How does a binder hold on to a greasy patch with charges around its rim? The site on the core-binding domain of the tyrosine recombinase XerC from Methylobacterium nodulans poses that problem. Its helices and loops present leucine, valine, isoleucine and proline, which favor burial, beside acidic and basic groups, which need water or a polar partner.

The target sequence is: PDLREAAAAWLAVLKTERRFSENTVEAYGRDLRQFLAHLARSGAAPDIPALVALKPRDLRAFMAARRAEGVSGRSLMRALAALRSFARHLD

Our starting nanobody is: QLQLVESGGGLVQAGGSLRLSCTASGSARWMGWFRQGPGKEREFVAVINVNRPRTYYVDSVKGRFTISRDNAKNTLYLQMNSLKSEDTAVYYCAAINFSVIPEYYWGKGTRVTVSS

Predicted starting complex, target first:
């Protein structure tokens, strides 16, 4: 099962049902893509089992990598909100 | 606090079958099984979404293991068929609160030994 289809459905729900602004939907989409790309660095593309197996160290590593790339604290907090929103969608 | 109690472990010959059970004192949206072999880290085996019964497995057990749930008994099962020596491990039931970081609630584990 490809997380890409789940991500597309999630963003569609944010846009149409939750009526998020276009800018917020685009930002959330970028945040999720960055996170999934980070997880993919260690091997195969992430799937539901990879997300279920996430540990706090994995999230901390993602956040540290994003800060090293110059991402602001505000942008990191938005990324966390996006990840939380996506996780709720998977339920 | 959520409590998980596993049962059903034991000694079984390779090629045999075993069924694990896990009774939960509460509910979580994701429940699953992990295992820890001798000298190894705990690894993912199978997970089920209890509200939308979708199941996911680690590749090495696909086609051999089946995760299921009896909602009325609040009990999670793992049917293990065609067991291999590599399946020897302590098996842990887990309830998973799928948020930004999954929060795990672990059982105490049940030992499965597969002899050749």
């Amino acid at each position: 099962p490809d997380l890409r289809e789940a991500a597309a459905a999630w963003l569609a729900v944010l846009k149409t049902e939750r009526r998020f602004s276009e800018n917020t939907v685009e930002a959330y989409g970028r945040d999720l893509r960055q996170f999934l790309a980070h997880l993919a660095r260690s091997g195969a593309a992430p799937d539901i089992p990879a997300l279920v197996a996430l540990k706090p160290r994995d999230l901390r590593a993602f956040m540290a990598a994003r800060r090293a790339e110059g991402v602001s604290g505000r942008s990191l907090m938005r990324a966390l909100a996006a990840l939380r929103s996506f996780a709720r969608h998977l339920d | 606090q959520l409590q998980l109690v596993e049962s059903g472990g034991g000694l079984v010959q390779a090629g045999g079958s075993l069924r694990l059970s896990c009774t939960a004192s509460g509910s979580a949206r994701w429940m699953g099984w992990f295992r820890q072999g001798p000298g190894k880290e705990r690894e993912f085996v199978a997970v089920i979404n209890v509200n939308r019964p979708r199941t996911y497995y680690v590749d090495s057990v696909k086609g051999r293991f089946t995760i299921s749930r009896d909602n009325a008994k609040n009990t999670l099962y793992l049917q293990m068929n065609s067991l291999k020596s590599e399946d020897t491990a302590v098996y842990y039931c887990a309830a998973i609160n799928f948020s930004v970081i999954p929060e795990y609630y672990w059982g105490k584990g049940t030992r499965v030994t597969v002899s050749s």

Numbering runs sequentially along each chain and follows no antibody scheme. Every structure and binding effect here is computed, and none is measured. Each design is compared with the baseline, the best design up to that point.

## Positions 49, 98 and 102

Binder N49 grazes target L90, F98 rests on target L51 and V52, and P102 meets target V52 and L54. Suppose we introduce N49D/F98Y/P102E: what happens to binding?

Predicted binding decreases, and the start remains the baseline. No reliable pose emerges. Polar groups may be costly against these nonpolar residues, but we cannot single out one change.

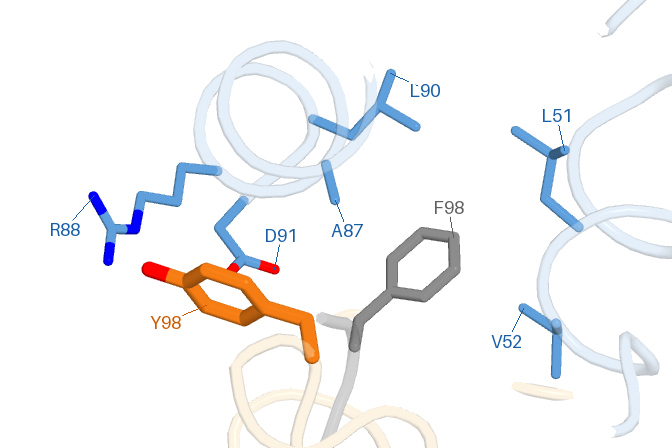
F98Y is laid onto the earlier pose near target L51, V52 and L90, with the old side chain gray, the new one orange and target residues blue. Here and below, any dashes link polar atoms that lie close in one sampled model; the discussion ignores those that don't recur across predictions.

## Position 104

Binder Y104 leans on target V52 and hydrogen-bonds to its backbone. Does Y104F make a better or a worse binder?

A better one, by prediction, and it becomes the baseline. F104 keeps the V52 contact without the hydrogen bond, so in this setting the hydroxyl may not repay the cost of leaving water.

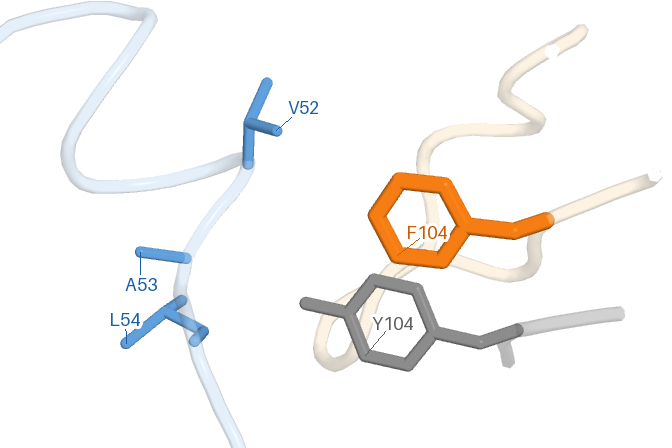
Y104F is shown beside target V52, A53 and L54.

## Positions 29, 98 and 99

Binder R29 hydrogen-bonds to the backbone of target D91. F98 covers target L51 and V52 while its own backbone bonds to D91, and S99 brushes target A87. Weaker or stronger with R29S/F98A/S99T?

Far weaker, the prediction says, with no dependable pose. The baseline stands. Shortening two large interface side chains probably removes useful contact, though their effects are not separated here.

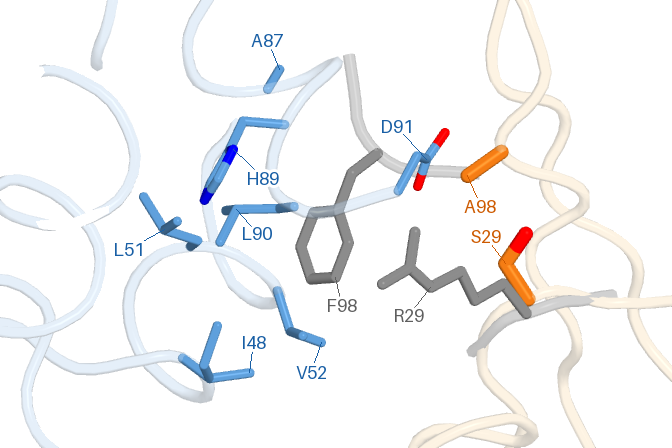
F98A and R29S are overlaid on the earlier pose near target L51, V52 and D91.

## Positions 30, 47 and 101

Binder W30 lies against target I48 and bonds to the backbone of target L90. V47 just reaches I48, and I101 spans target L54, K55, P56 and L59. Is W30P/V47F/I101V better, worse or equivalent?

It is predicted to be much worse and is set aside. Its placement is uncertain, but proline removes the indole and constrains the backbone, which could matter alongside the other two size changes.

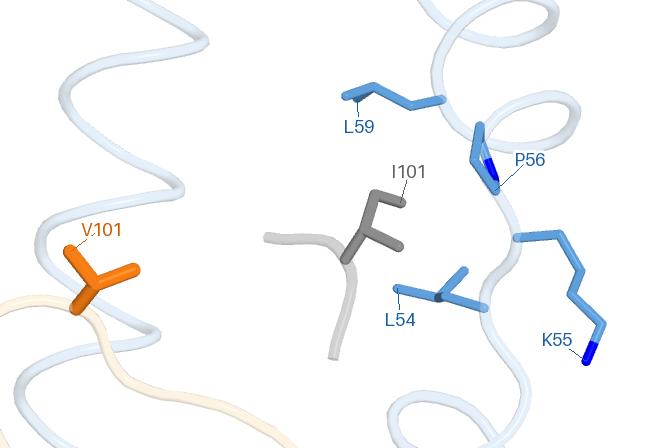
I101V is placed on the earlier pose beside target L54, K55, P56 and L59.

## Position 100

Binder V100 nestles among target L59, L83 and R84. Is V100M bad news for binding?

Yes, computed binding suffers badly, and valine stays. There is no trustworthy pose to inspect. Since both side chains are nonpolar, the likely issue is shape: methionine may be too long for this spot.

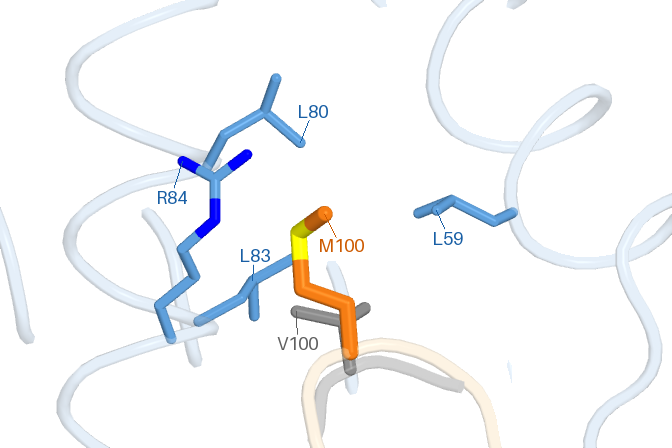
V100M is shown among target L59, L80, L83 and R84.

## Positions 50, 52 and 98

The binder's own V50 and R52 make no lasting target contact, while F98 touches target L51, V52 and D91. If we make V50T/R52G/F98L, where does binding go?

Down, in the prediction, so the baseline holds. T50 and G52 also lack steady contacts, and L98 retains only target V52. That thinner contact may explain the drop, although indirect effects of the other changes remain possible.

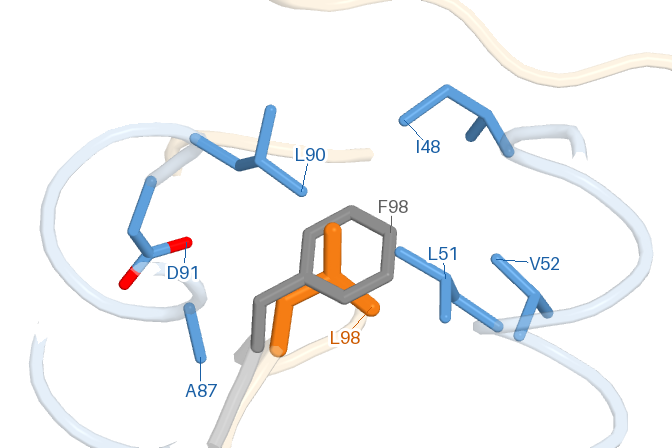
F98L appears with target L51, V52, L90 and D91.

## Tyrosine at 98

Now take F98Y alone, which adds a hydroxyl to the ring lying on target L51 and V52. Would you call the result a better or a worse binder?

The calculation calls it far worse and finds no convincing pose, so we keep F98. Perhaps the hydroxyl has neither room nor a hydrogen-bond partner here.

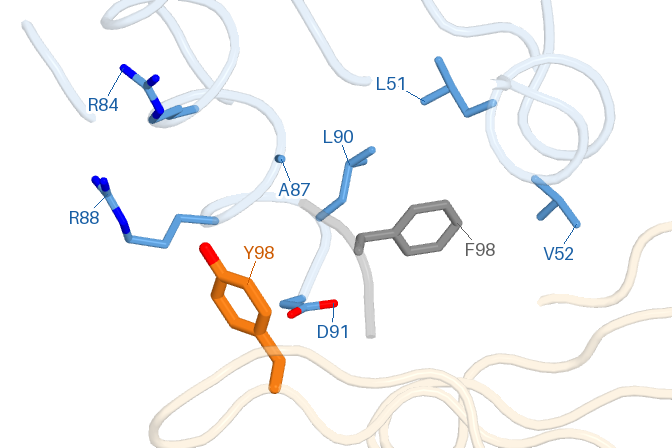
F98Y is superimposed on the earlier pose near target L51, V52, A87 and L90.

## Leucine at 98

F98L alone replaces that same ring over target L51 and V52 with a smaller branched group. Is binding weaker or stronger?

Weaker, as modelled, and the baseline is unchanged. L98 touches target V52 and L90 but loses L51 and the backbone bond to D91. Binder W30 gains a hydrogen bond to D91, while binder I96 leaves V52. In this background, the gains apparently fail to cover the losses.

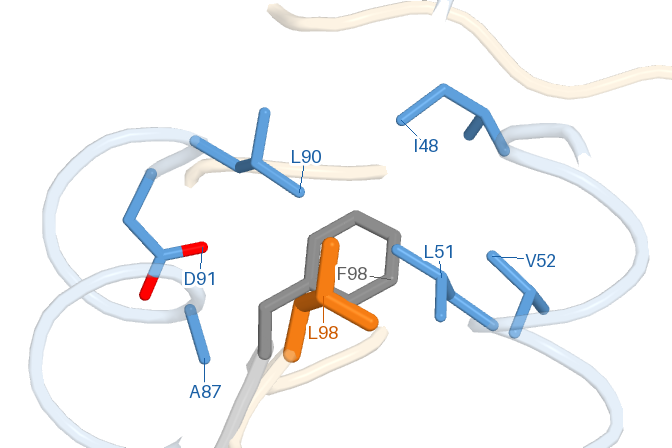
F98L is drawn against target L51, V52, L90 and D91.

## Position 102

Binder P102 sits against target V52 and L54. How would you rate P102Y: better, worse or equivalent?

Much worse by prediction, with no settled pose, so proline stays. Its compact ring may both fit the surface and hold the loop in shape, jobs that bulky tyrosine would do poorly.

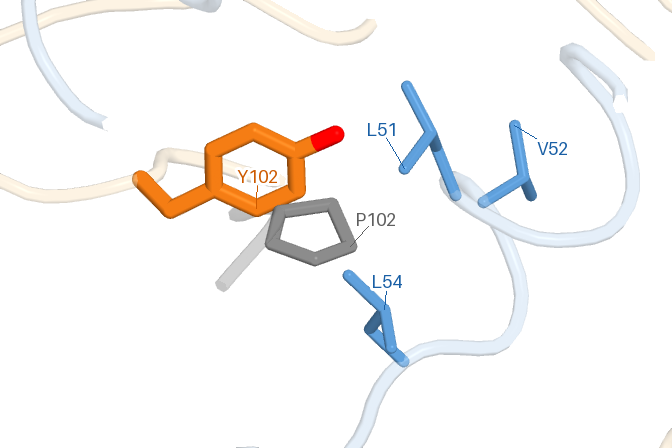
P102Y is laid over the earlier pose beside target L51, V52 and L54.

## Leucine at 29

Binder R29 lies along target D91 and hydrogen-bonds to its backbone. Does R29L spell trouble?

Yes, expected binding falls sharply, and R29 is retained. The new contacts cannot be assigned with confidence. A purely nonpolar side chain is plausibly a poor neighbor for this acidic edge.

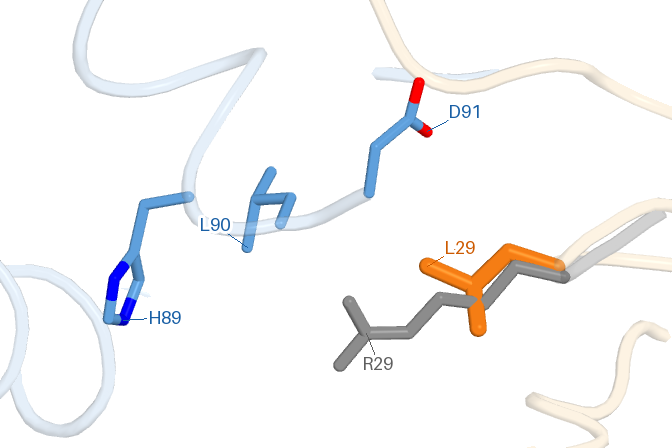
R29L is set onto the earlier pose near target H89, L90 and D91.

## Positions 97, 98 and 104

Binder N97 skims target D91, F98 meets target L51, V52 and D91, and F104 rests on V52. What does N97R/F98L/F104Y do to binding?

Predicted binding increases, and all three changes enter the baseline. R97 lightly touches target R88 and D91. L98 contacts target V52, L90 and D91, keeping the backbone bond, and Y104 bonds to the V52 backbone again. Elsewhere, binder E41 forms a salt bridge with target R57, and binder F44 and V47 reach V52 as F34 leaves it. Binder I101 loses target K55.

Both L98 and Y104 fare worse than phenylalanine in the earlier single comparisons. Arginine near an acidic residue may outweigh that, or the three may fit together; no design isolates the cause.

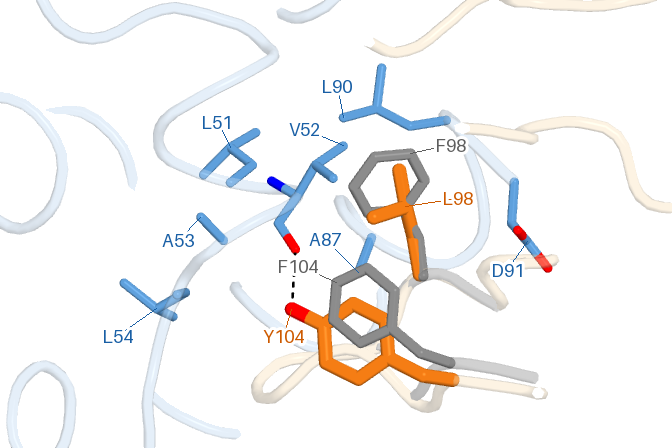
F98L and F104Y are shown with target L51, V52, L90 and D91.

## Positions 56, 97 and 98

Binder Y56 covers target I48 and P49 and hydrogen-bonds to target D2. R97 brushes target R88 and D91, while L98 meets target V52, L90 and D91. Does Y56L/R97N/L98V improve the binder or worsen it?

It worsens it greatly in the prediction, leaving no credible pose, and is dropped. Losing the tyrosine's ring and hydroxyl, the positive charge or leucine's reach could each contribute.

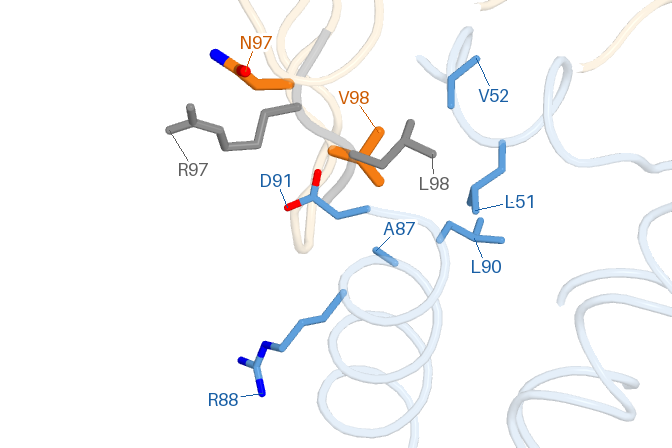
L98V and R97N appear near target V52, R88, L90 and D91.

## Asparagine at 29

Binder R29 still touches target D91 and bonds to its backbone. Weaker or stronger with R29N?

Neither: predicted binding is about the same, and the baseline keeps arginine. N29 touches D91 without the hydrogen bond, while binder R54 trades its salt bridge to target D2 for contact with target P1. Set beside R29L, this suggests that polarity matters more here than charge or that particular bond.

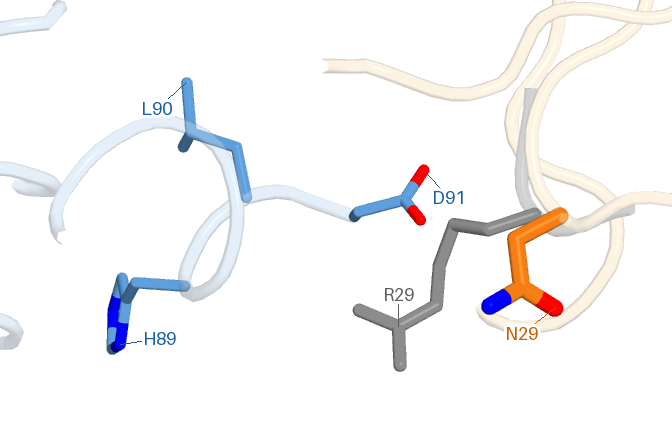
R29N is shown next to target H89, L90 and D91.

## Valine at 98

Binder L98 reaches target V52, L90 and D91, with a backbone bond to the last. Is L98V alone bad for binding?

Yes, modelled binding drops steeply, and leucine stays. No firm pose is available, but valine is shorter and branches nearer the backbone, so it may fail to span the surface that leucine or phenylalanine can cover.

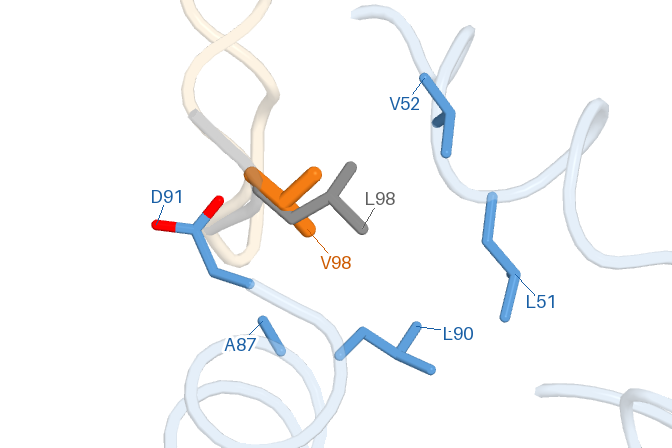
L98V is drawn with target L51, V52, L90 and D91.

## Positions 54, 101 and 102

Binder R54 forms a salt bridge with target D2. I101 lies on target L54, P56 and L59, and P102 on target V52 and L54. Say we introduce R54K/I101F/P102A: what becomes of binding?

It is predicted to decrease greatly, so the baseline stands. The pose is unresolved. Each change keeps the broad chemical class, which suggests that reach, bulk or loop stiffness matters at one or more of these positions.

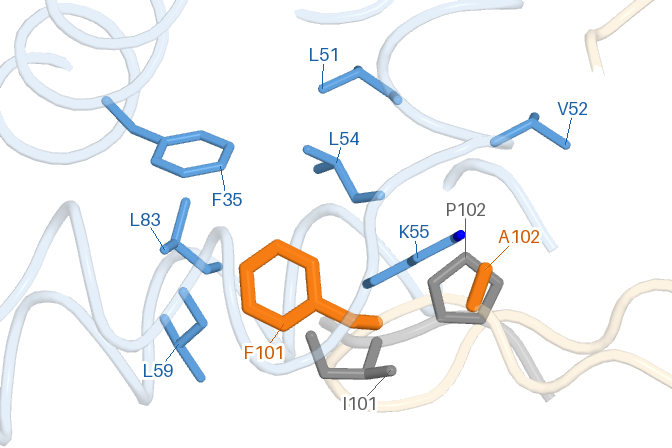
I101F and P102A are shown near target V52, L54, K55 and L59.

## Position 99

Binder S99 makes only glancing contact with target A87. Would S99R give a better or a worse binder?

A better one, as computed, and it becomes the baseline. R99 only grazes target A87 and D91, so the contacts do not explain the gain. Attraction to acidic D91 is possible, though no salt bridge appears.

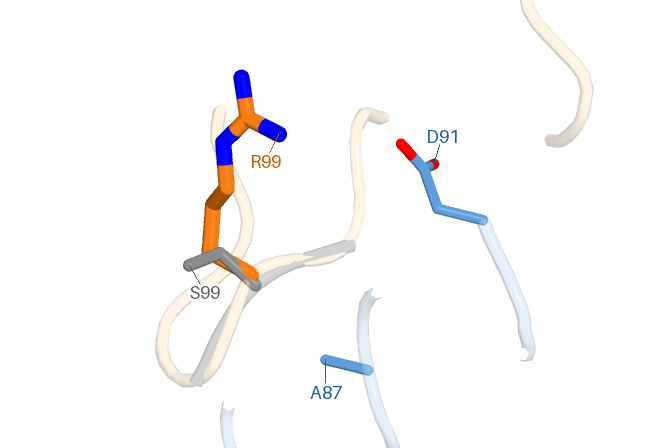
S99R appears beside target A87 and D91.

## Position 54

Binder R54 presses against target D2 and forms a salt bridge with it. Is the binder weaker or stronger with R54Y?

Far weaker by prediction, so arginine stays. Y54 touches target P1 instead, and binder Y56 also leaves D2 to bond with the P1 backbone. Since the R29N design loses the salt bridge at no clear cost, the damage may come from removing the charge altogether or from disturbing Y56 as well.

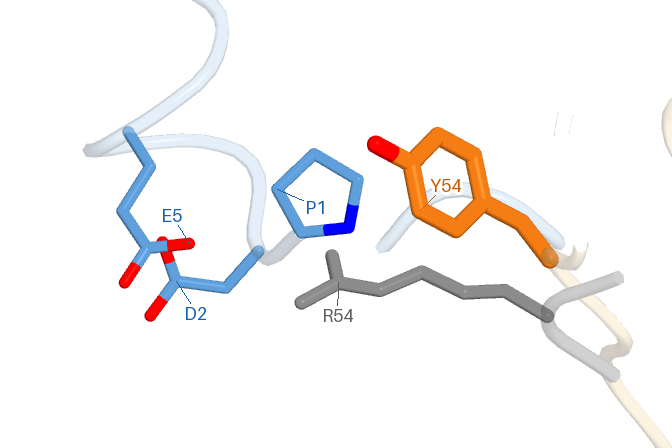
R54Y is shown with target P1, D2 and E5.

## What the target asks for

The best design overall carries N97R/F98L/S99R relative to the start, with position 104 back at tyrosine. It is predicted to bind far better than the start, and its interface is modelled with confidence.

Its sequence is: QLQLVESGGGLVQAGGSLRLSCTASGSARWMGWFRQGPGKEREFVAVINVNRPRTYYVDSVKGRFTISRDNAKNTLYLQMNSLKSEDTAVYYCAAIRLRVIPEYYWGKGTRVTVSS

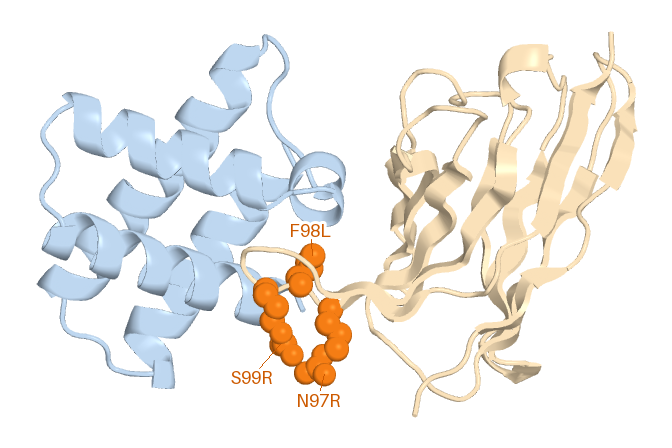
The final complex shows the target in pale blue and the binder in pale orange, with the N97R/F98L/S99R side chains as orange spheres.

The predictions favor a closely fitted nonpolar center. Binder F34, F44, V47, L98 and P102 surround target V52, while binder W30 and Y56 cover target I48. Binder V100 and I101 extend the contact to target L59. Compact valine is favored at 100 and proline at 102; the case for W30, Y56 and I101 rests on their contacts and on combined changes. Position 98 suits a sizable nonpolar group, with phenylalanine preferred alongside N97 and F104, and leucine doing well alongside R97 and Y104.

At the rim, the predictions favor polar partners: binder R54 and Y56 facing target D2 and, near target D91, arginine or asparagine at 29 and arginine at 99, perhaps also at 97. They argue against leucine at 29, tyrosine at 54, tyrosine or valine at 98, methionine at 100 and tyrosine at 102.